User: The target is glucosamine-6-phosphate deaminase from Vibrio: MTLSTDTQNHELLPLLGATLIASQKVNFLLYQLMQPICKAHSSSQVQHLASKTSDQFLQGTTAELKPILLLLEESHLPLTINELLDFIYKRNIVSQQFWHVTDAEIKGGEKIANPVAFLRNLLSEYEAWQVKLETTLS
The starting design is a 77-residue minibinder: SEEEYEVSEKDEDSFKEASEKMEEVMKNEPAEEAKKKFKEILKEFREKNGVDPKSFSMKDLRRRAELLLELAKEREQ

In silico complex, binder last:
Amino acid sequence: MTLSTDTQNHELLPLLGATLIASQKVNFLLYQLMQPICKAHSSSQVQHLASKTSDQFLQGTTAELKPILLLLEESHLPLTINELLDFIYKRNIVSQQFWHVTDAEIKGGEKIANPVAFLRNLLSEYEAWQVKLETTLS
Amino acid sequence: SEEEYEVSEKDEDSFKEASEKMEEVMKNEPAEEAKKKFKEILKEFREKNGVDPKSFSMKDLRRRAELLLELAKEREQ
């Protein structure tokens, strides 16, 4: 990456903002798709997930996500386990760790080599998610 | 090895490949074999990409392996 910090900020910050908003929309659509199925489920563990808000629904530990994955496997939703886990993983990078993994002055840890390309690809993925999920919901 | 890593487009493709292999294993193998194959897939990913065992990418792949193993076990019941 040979661009100056000022040039990167001009391109990177709008991309980050757009990506964060897109992730919130995808998260909401996933919630709309799955929350009614959780509510109708016979297992109390899965039914409990229906009481979560949209921003809480895909947050949590491995133990908290397991019932969602079991539900997904039972359902005939056009959504794979890996797609859901990939969404959660990249959302967490963007929403919780992006500063740490991109700032050149922060030493140590895992870094993203091309943050602009990462965000452009991710935004494109979120746009495809939106189309897929809106079609499924319609 | 504990210091800075570069997460590149190459690493992302390798990460996706590892994750897809683990899901395929979960669907097609008994839980005991899946457990062994998950360990091999995680080791191969780490070695190929030079990734620190404590990186968030390795932590996430291990989390996926744990979840997928639980699903394989549930299928056998």
């Amino acid at each position: 990456m040979t661009l100056s910090t000022d040039t990167q900020n001009h391109e990177l910050l709008p991309l980050l903002g757009a990506t964060l908003i897109a992730s919130q929309k995808v998260n909401f659509l996933l919630y709309q798709l799955m929350q009614p199925i959780c509510k109708a489920h016979s297992s109390s563990q899965v039914q409990h997930l229906a009481s979560k808000t949209s921003d809480q629904f895909l947050q949590g530990t491995t133990a908290e996500l397991k019932p969602i994955l079991l539900l997904l496997e039972e359902s005939h939703l056009p959504l794979t386990i890996n797609e859901l886990l990939d969404f959660i993983y990249k959302r967490n990078i963007v929403s919780q760790q992006f500063w740490h993994v991109t700032d050149a002055e922060i030493k140590g840890g895992e870094k993203i080599a091309n943050p602009v390309a990462f965000l452009r690809n991710l935004l494109s993925e979120y746009e495809a998610w939106q189309v897929k999920l809106e079609t499924t919901l319609s | 090895s504990e210091e800075e890593y570069e997460v590149s487009e190459k690493d992302e493709d390798s990460f996706k490949e590892a994750s897809e292999k683990m899901e395929e294993v979960m669907k097609n193998e008994p839980a005991e074999e899946a457990k062994k194959k998950f360990k091999e897939i995680l080791k191969e990913f780490r070695e190929k990409n030079g990734v620190d065992p404590k990186s968030f990418s390795m932590k996430d792949l291990r989390r996926r392996a744990e979840l997928l193993l639980e699903l394989a076990k549930e299928r056998e019941q």
Where do they meet?

Expert: The binder's helix 3 lies across target helices bearing K66, L69, L85 and Y89. Its helix 1 meets target N82 and Y89, and its N-terminal loop pairs backbones with the target loop from G109 to A113. All structures and binding outcomes here are computed predictions, not measurements.

User: Binder E23, in helix 1, hydrogen-bonds to target N82. What's the binding outcome of E23L?

Expert: A predicted reduction, so the start remains the running best. No reliable pose emerges. Leucine cannot make that side-chain bond, which this design may need.

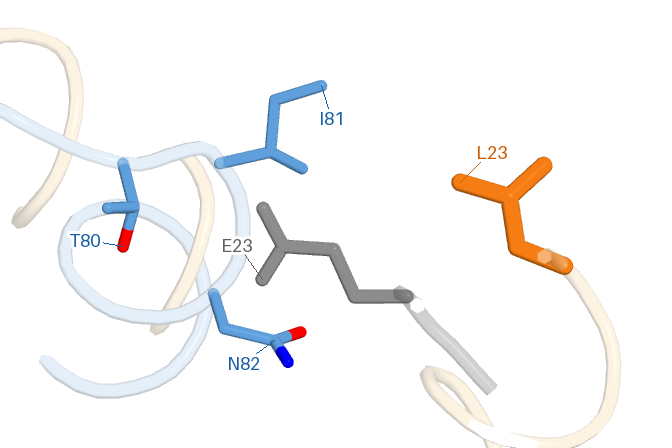
E23L laid onto the earlier pose, with the old side chain gray, the new one orange, and target T80, I81 and N82 blue. Each close-up shows one of several predicted models, with close polar atoms joined by dashes; the text goes by what most predictions agree on, which may be fewer bonds.

User: Binder F56, in helix 3, rests against target Y89, I93, V101 and E110. Does F56I cost us anything in binding?

Expert: Yes, much of the predicted binding is lost, and the binder's placement becomes uncertain. In this design, the smaller isoleucine may leave that largely nonpolar pocket underfilled.

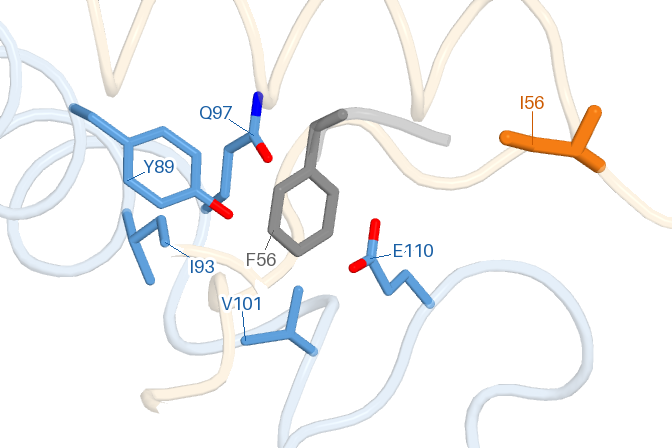
F56I laid onto the earlier pose, with target Y89, I93 and V101.

User: Judge F56Y, in the same pocket: does binding drop?

Expert: Yes, predicted binding drops sharply, with no dependable pose. The added hydroxyl may crowd the pocket or be buried without a partner.

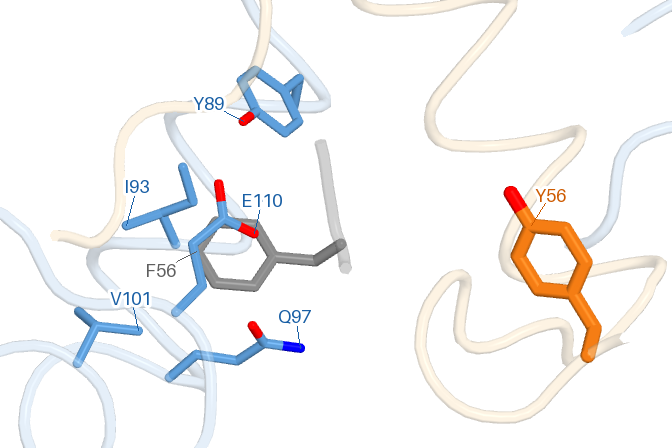
F56Y laid onto the earlier pose, with target Y89, I93 and V101.

User: Binder R64, in helix 3, leans on target L85. Describe how R64Q binds compared with the running best.

Expert: It is predicted to bind far more weakly and cannot be placed reliably. Arginine's reach, its charge or both probably matter.

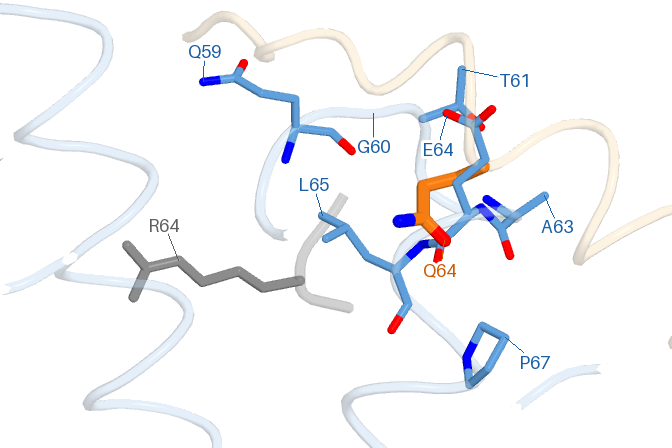
R64Q laid onto the earlier pose, with target G60, T61 and L65.

User: Binder R63, in helix 3, grazes target G60, T62 and L65. Does R63H reduce binding?

Expert: No, predicted binding holds, and the running best keeps R63. Histidine brushes the same residues plus target T61, so little seems to change.

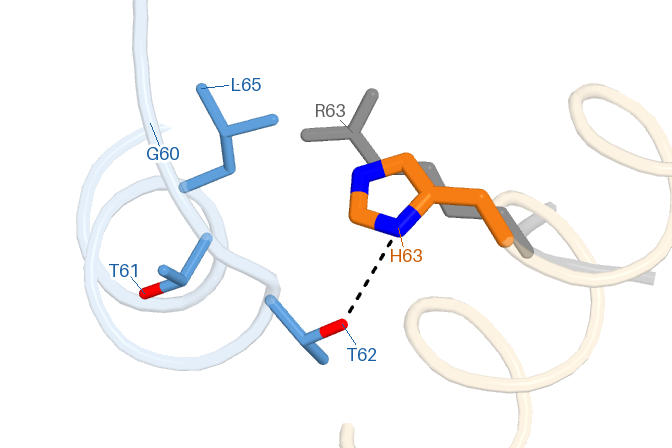
R63H with target G60, T61, T62 and L65.

User: Binder E66, in helix 3, just reaches target T62. Assume E66V were introduced. Is binding predicted to drop?

Expert: No, it's predicted to rise, and this design becomes the running best. Valine settles against target T62, plausibly suiting the threonine's methyl group better than a carboxylate does.

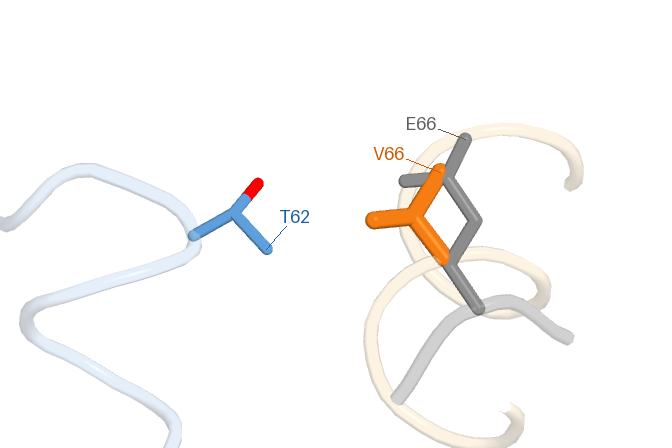
E66V with target T62.

User: Binder D60, in helix 3, lies against target Y89. What's the binding outcome of D60L?

Expert: No meaningful shift is predicted, so D60 stays. Leucine still meets target Y89, and changes elsewhere may cancel out: binder L67 gains target L85, for example, while binder F56 loses target I93.

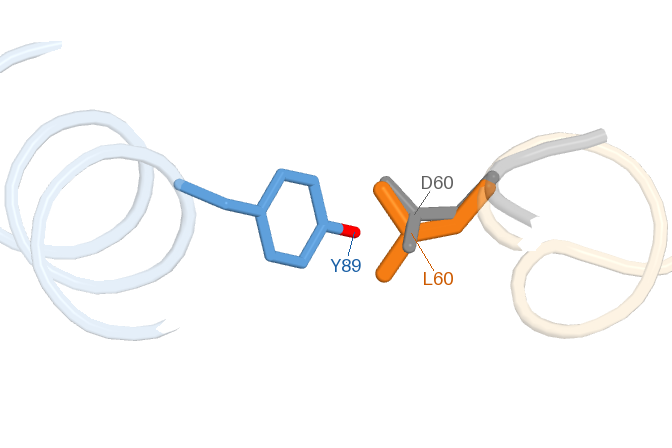
D60L with target Y89, the old binder laid onto the new pose.

User: Binder Y5, in the N-terminal loop, now skims target N114 and A117. Does Y5F cost us anything?

Expert: Yes, predicted binding is lost. Phenylalanine makes no lasting target contact. The hydroxyl seems useful, but such faint contacts don't explain why.

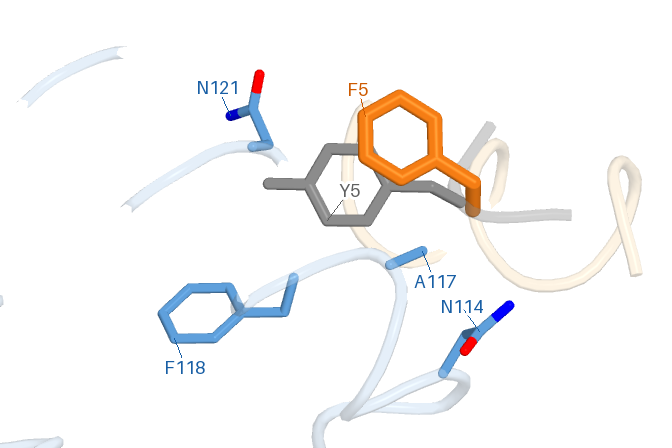
Y5F with target N114, A117, F118 and N121.

User: Binder L67, in helix 3, nestles among target T62, L65, K66 and L69. Judge L67K: does binding drop?

Expert: Yes, it drops steeply in the prediction, leaving no trustworthy pose. The mutation probably puts a positive charge on a hydrophobic patch, right beside target K66.

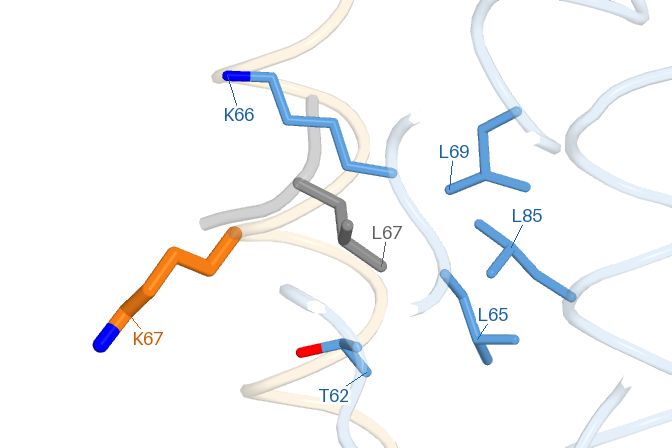
L67K with target T62, L65, K66 and L69.

User: Describe how L67I, on that same patch, binds compared with the running best.

Expert: It is expected to bind more weakly, so L67 stays. Isoleucine retains only target T62, suggesting that the patch needs leucine's shape as well as its hydrophobicity.

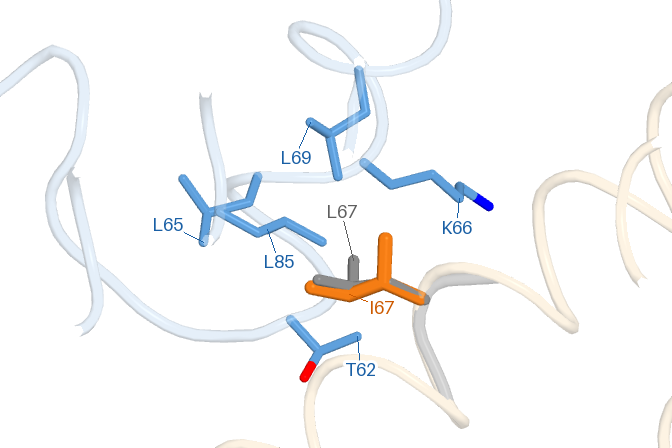
L67I with target T62, L65, K66 and L69.

User: Binder F15, in helix 1, contacts target Y89. Does F15R reduce binding?

Expert: No, it increases predicted binding and joins E66V in the running best. Arginine keeps the contact with target Y89 and adds a salt bridge to target D86, which likely outweighs repulsion from target K90 nearby.

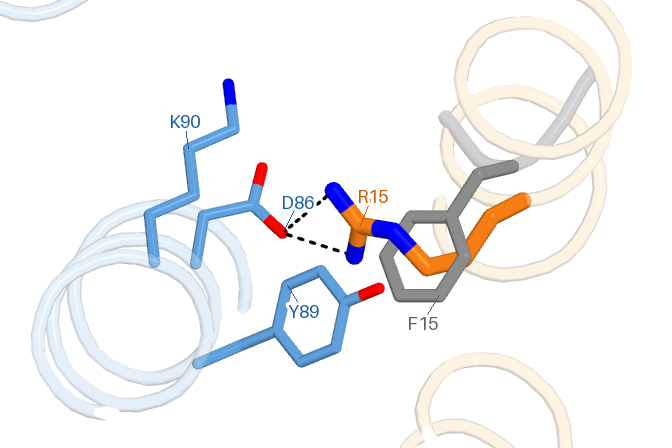
F15R with target D86, Y89 and K90.

User: Binder F56 now meets target Q97, H100 and V101, with a backbone hydrogen bond to target E110. Assume F56I were introduced here. Is binding predicted to drop?

Expert: No, it's predicted to stay level, and F56 is retained. Isoleucine fits against target Y89, I93 and V101. The same mutation is very costly in the starting design, so support from F15R+E66V may make the smaller side chain tolerable.

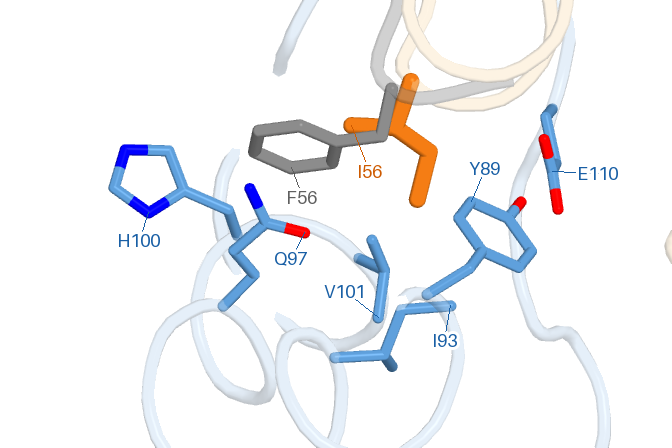
F56I with target Y89, I93, Q97, H100 and V101.

User: Binder Y5 now lightly brushes target K111. What's the binding outcome of Y5E?

Expert: A predicted reduction. Glutamate finds no stable partner, and binder F56 and S57 lose their backbone hydrogen bonds to target E110. The effect may be indirect, as tyrosine's own contact explains little.

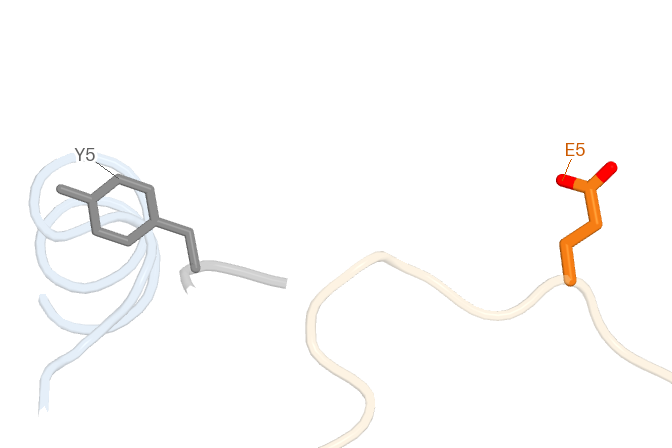
Y5E, the old binder laid onto the new pose, with no target residue close enough to draw.

User: Binder E12, in helix 1, forms a salt bridge with target K90. Does E12I cost us anything?

Expert: Yes, the predicted loss is large. Isoleucine reaches target F118, but that nonpolar contact apparently cannot replace the charge pair.

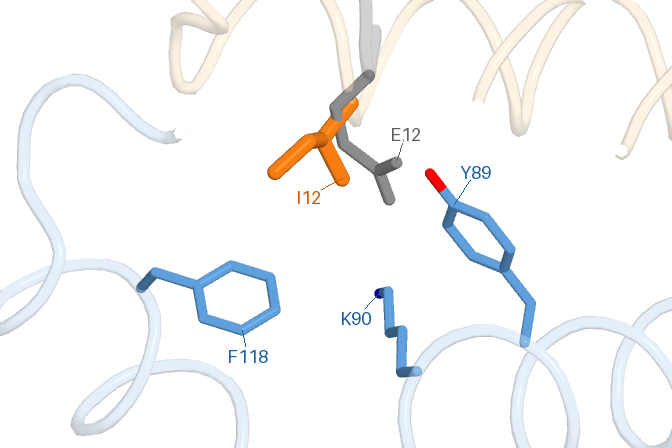
E12I with target Y89, K90 and F118.

User: Binder R15 pairs with target D86 and lies on target Y89, near target K90. Judge R15E: does binding drop?

Expert: Yes, predicted binding drops heavily, and the pose is unresolved. Glutamate probably repels target D86 and covers target Y89 less well than arginine or phenylalanine.

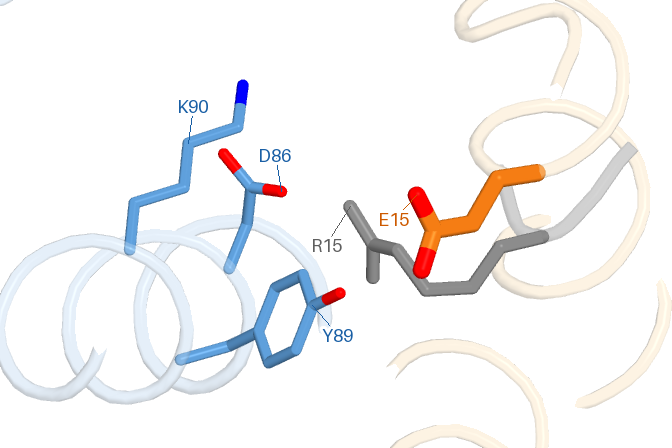
R15E with target D86, Y89 and K90.

User: Binder S8, in the N-terminal loop, has no persistent target contact. Describe how S8V binds compared with the running best.

Expert: It is predicted to bind far more tightly and becomes the running best. Valine lies along target E110, K111 and I112, with backbone hydrogen bonding to K111, while binder E6 pairs backbones with target G109 and K111. Beta-branched valine favors an extended chain, which likely helps the loops align like strands.

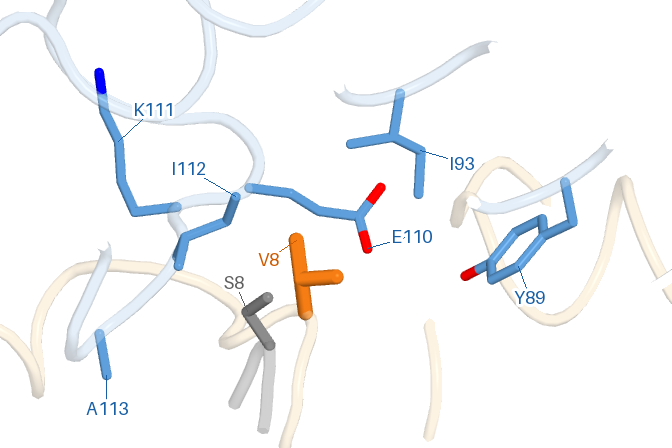
S8V with target E110, K111, I112 and A113.

User: Binder E23 now hydrogen-bonds to both the side chain and backbone of target N82. Does E23L reduce binding here?

Expert: No, predicted binding holds, though E23 is kept. Leucine rests on target I81 and N82, and binder E20 picks up a hydrogen bond to N82. That compensation, or firmer anchoring elsewhere, may explain why this design tolerates the mutation better than the start.

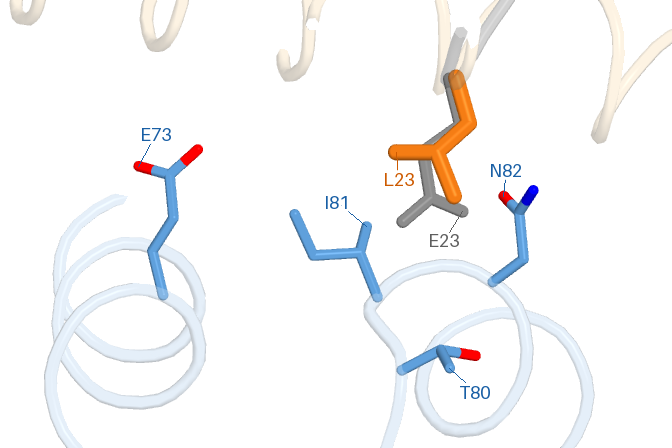
E23L with target E73, T80, I81 and N82.

User: Binder F56 now sits among target Y89, I93, Q97, V101 and E110. Assume F56W were introduced. Is binding predicted to drop?

Expert: Yes, it's predicted to drop a long way. Tryptophan holds only target E110, and binder E6 and V8 lose their backbone pairing with the target loop. The larger ring probably doesn't fit the pocket.

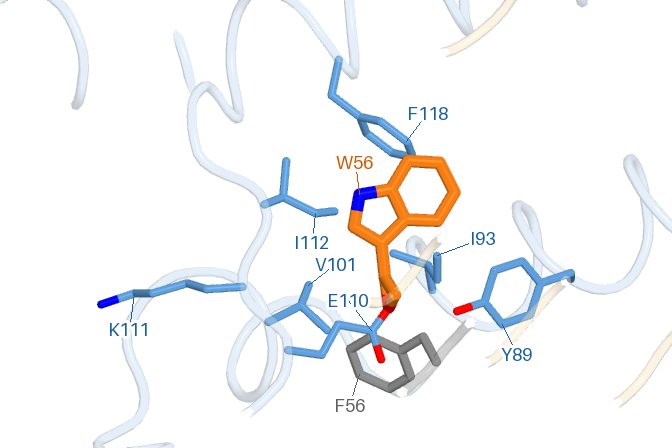
F56W with target Y89, I93, V101 and E110.

User: Starting from those same F56 contacts, what's the binding outcome of F56E?

Expert: A large predicted reduction. Glutamate only grazes target Y89, Q97, V101 and E110, and the loop pairing is again lost. A carboxylate likely suits neither the nonpolar pocket nor the neighboring target E110.

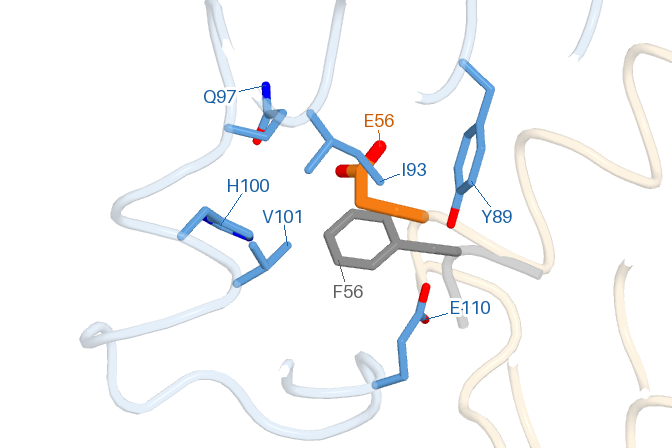
F56E with target Y89, Q97, V101 and E110.

User: Which design ranks best overall?

Expert: S8V+F15R+E66V, with a confidently modelled interface and far better predicted binding than the start: SEEEYEVVEKDEDSRKEASEKMEEVMKNEPAEEAKKKFKEILKEFREKNGVDPKSFSMKDLRRRAVLLLELAKEREQ

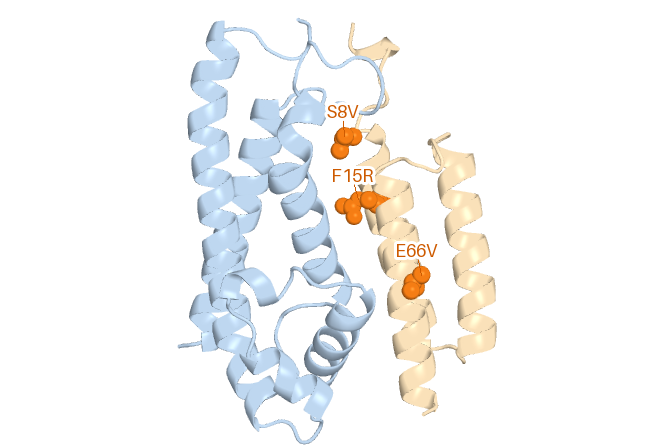
The final complex, with the target pale blue, the binder pale orange and the side chains that differ from the start as orange spheres.

User: What does this target want from a binder?

Expert: The predictions favor well-fitted hydrophobic anchors on binder helix 3: phenylalanine at 56, in the pocket of target Y89, I93 and V101, and leucine at 67, against target L65 and L69. Valine is favored at binder 8, where the backbone pairs with the target loop. It also beats glutamate at binder 66, although its contact with target T62 isn't prominent in the final complex.

Around these, the predictions favor complementary charges: binder E12 facing target K90, and binder R15 and R64 facing target D86, with which both form salt bridges in the final design. Tyrosine is preferred at binder 5 for unclear reasons, while binder 60 tolerates leucine and 63 histidine.

On the binder, they argue against charge or extra bulk at 56, lysine or isoleucine at 67, an acid at 15, and giving up E12 or R64. F56I and E23L are tolerated only in designs with stronger predicted binding than the start, so neither should be assumed harmless elsewhere.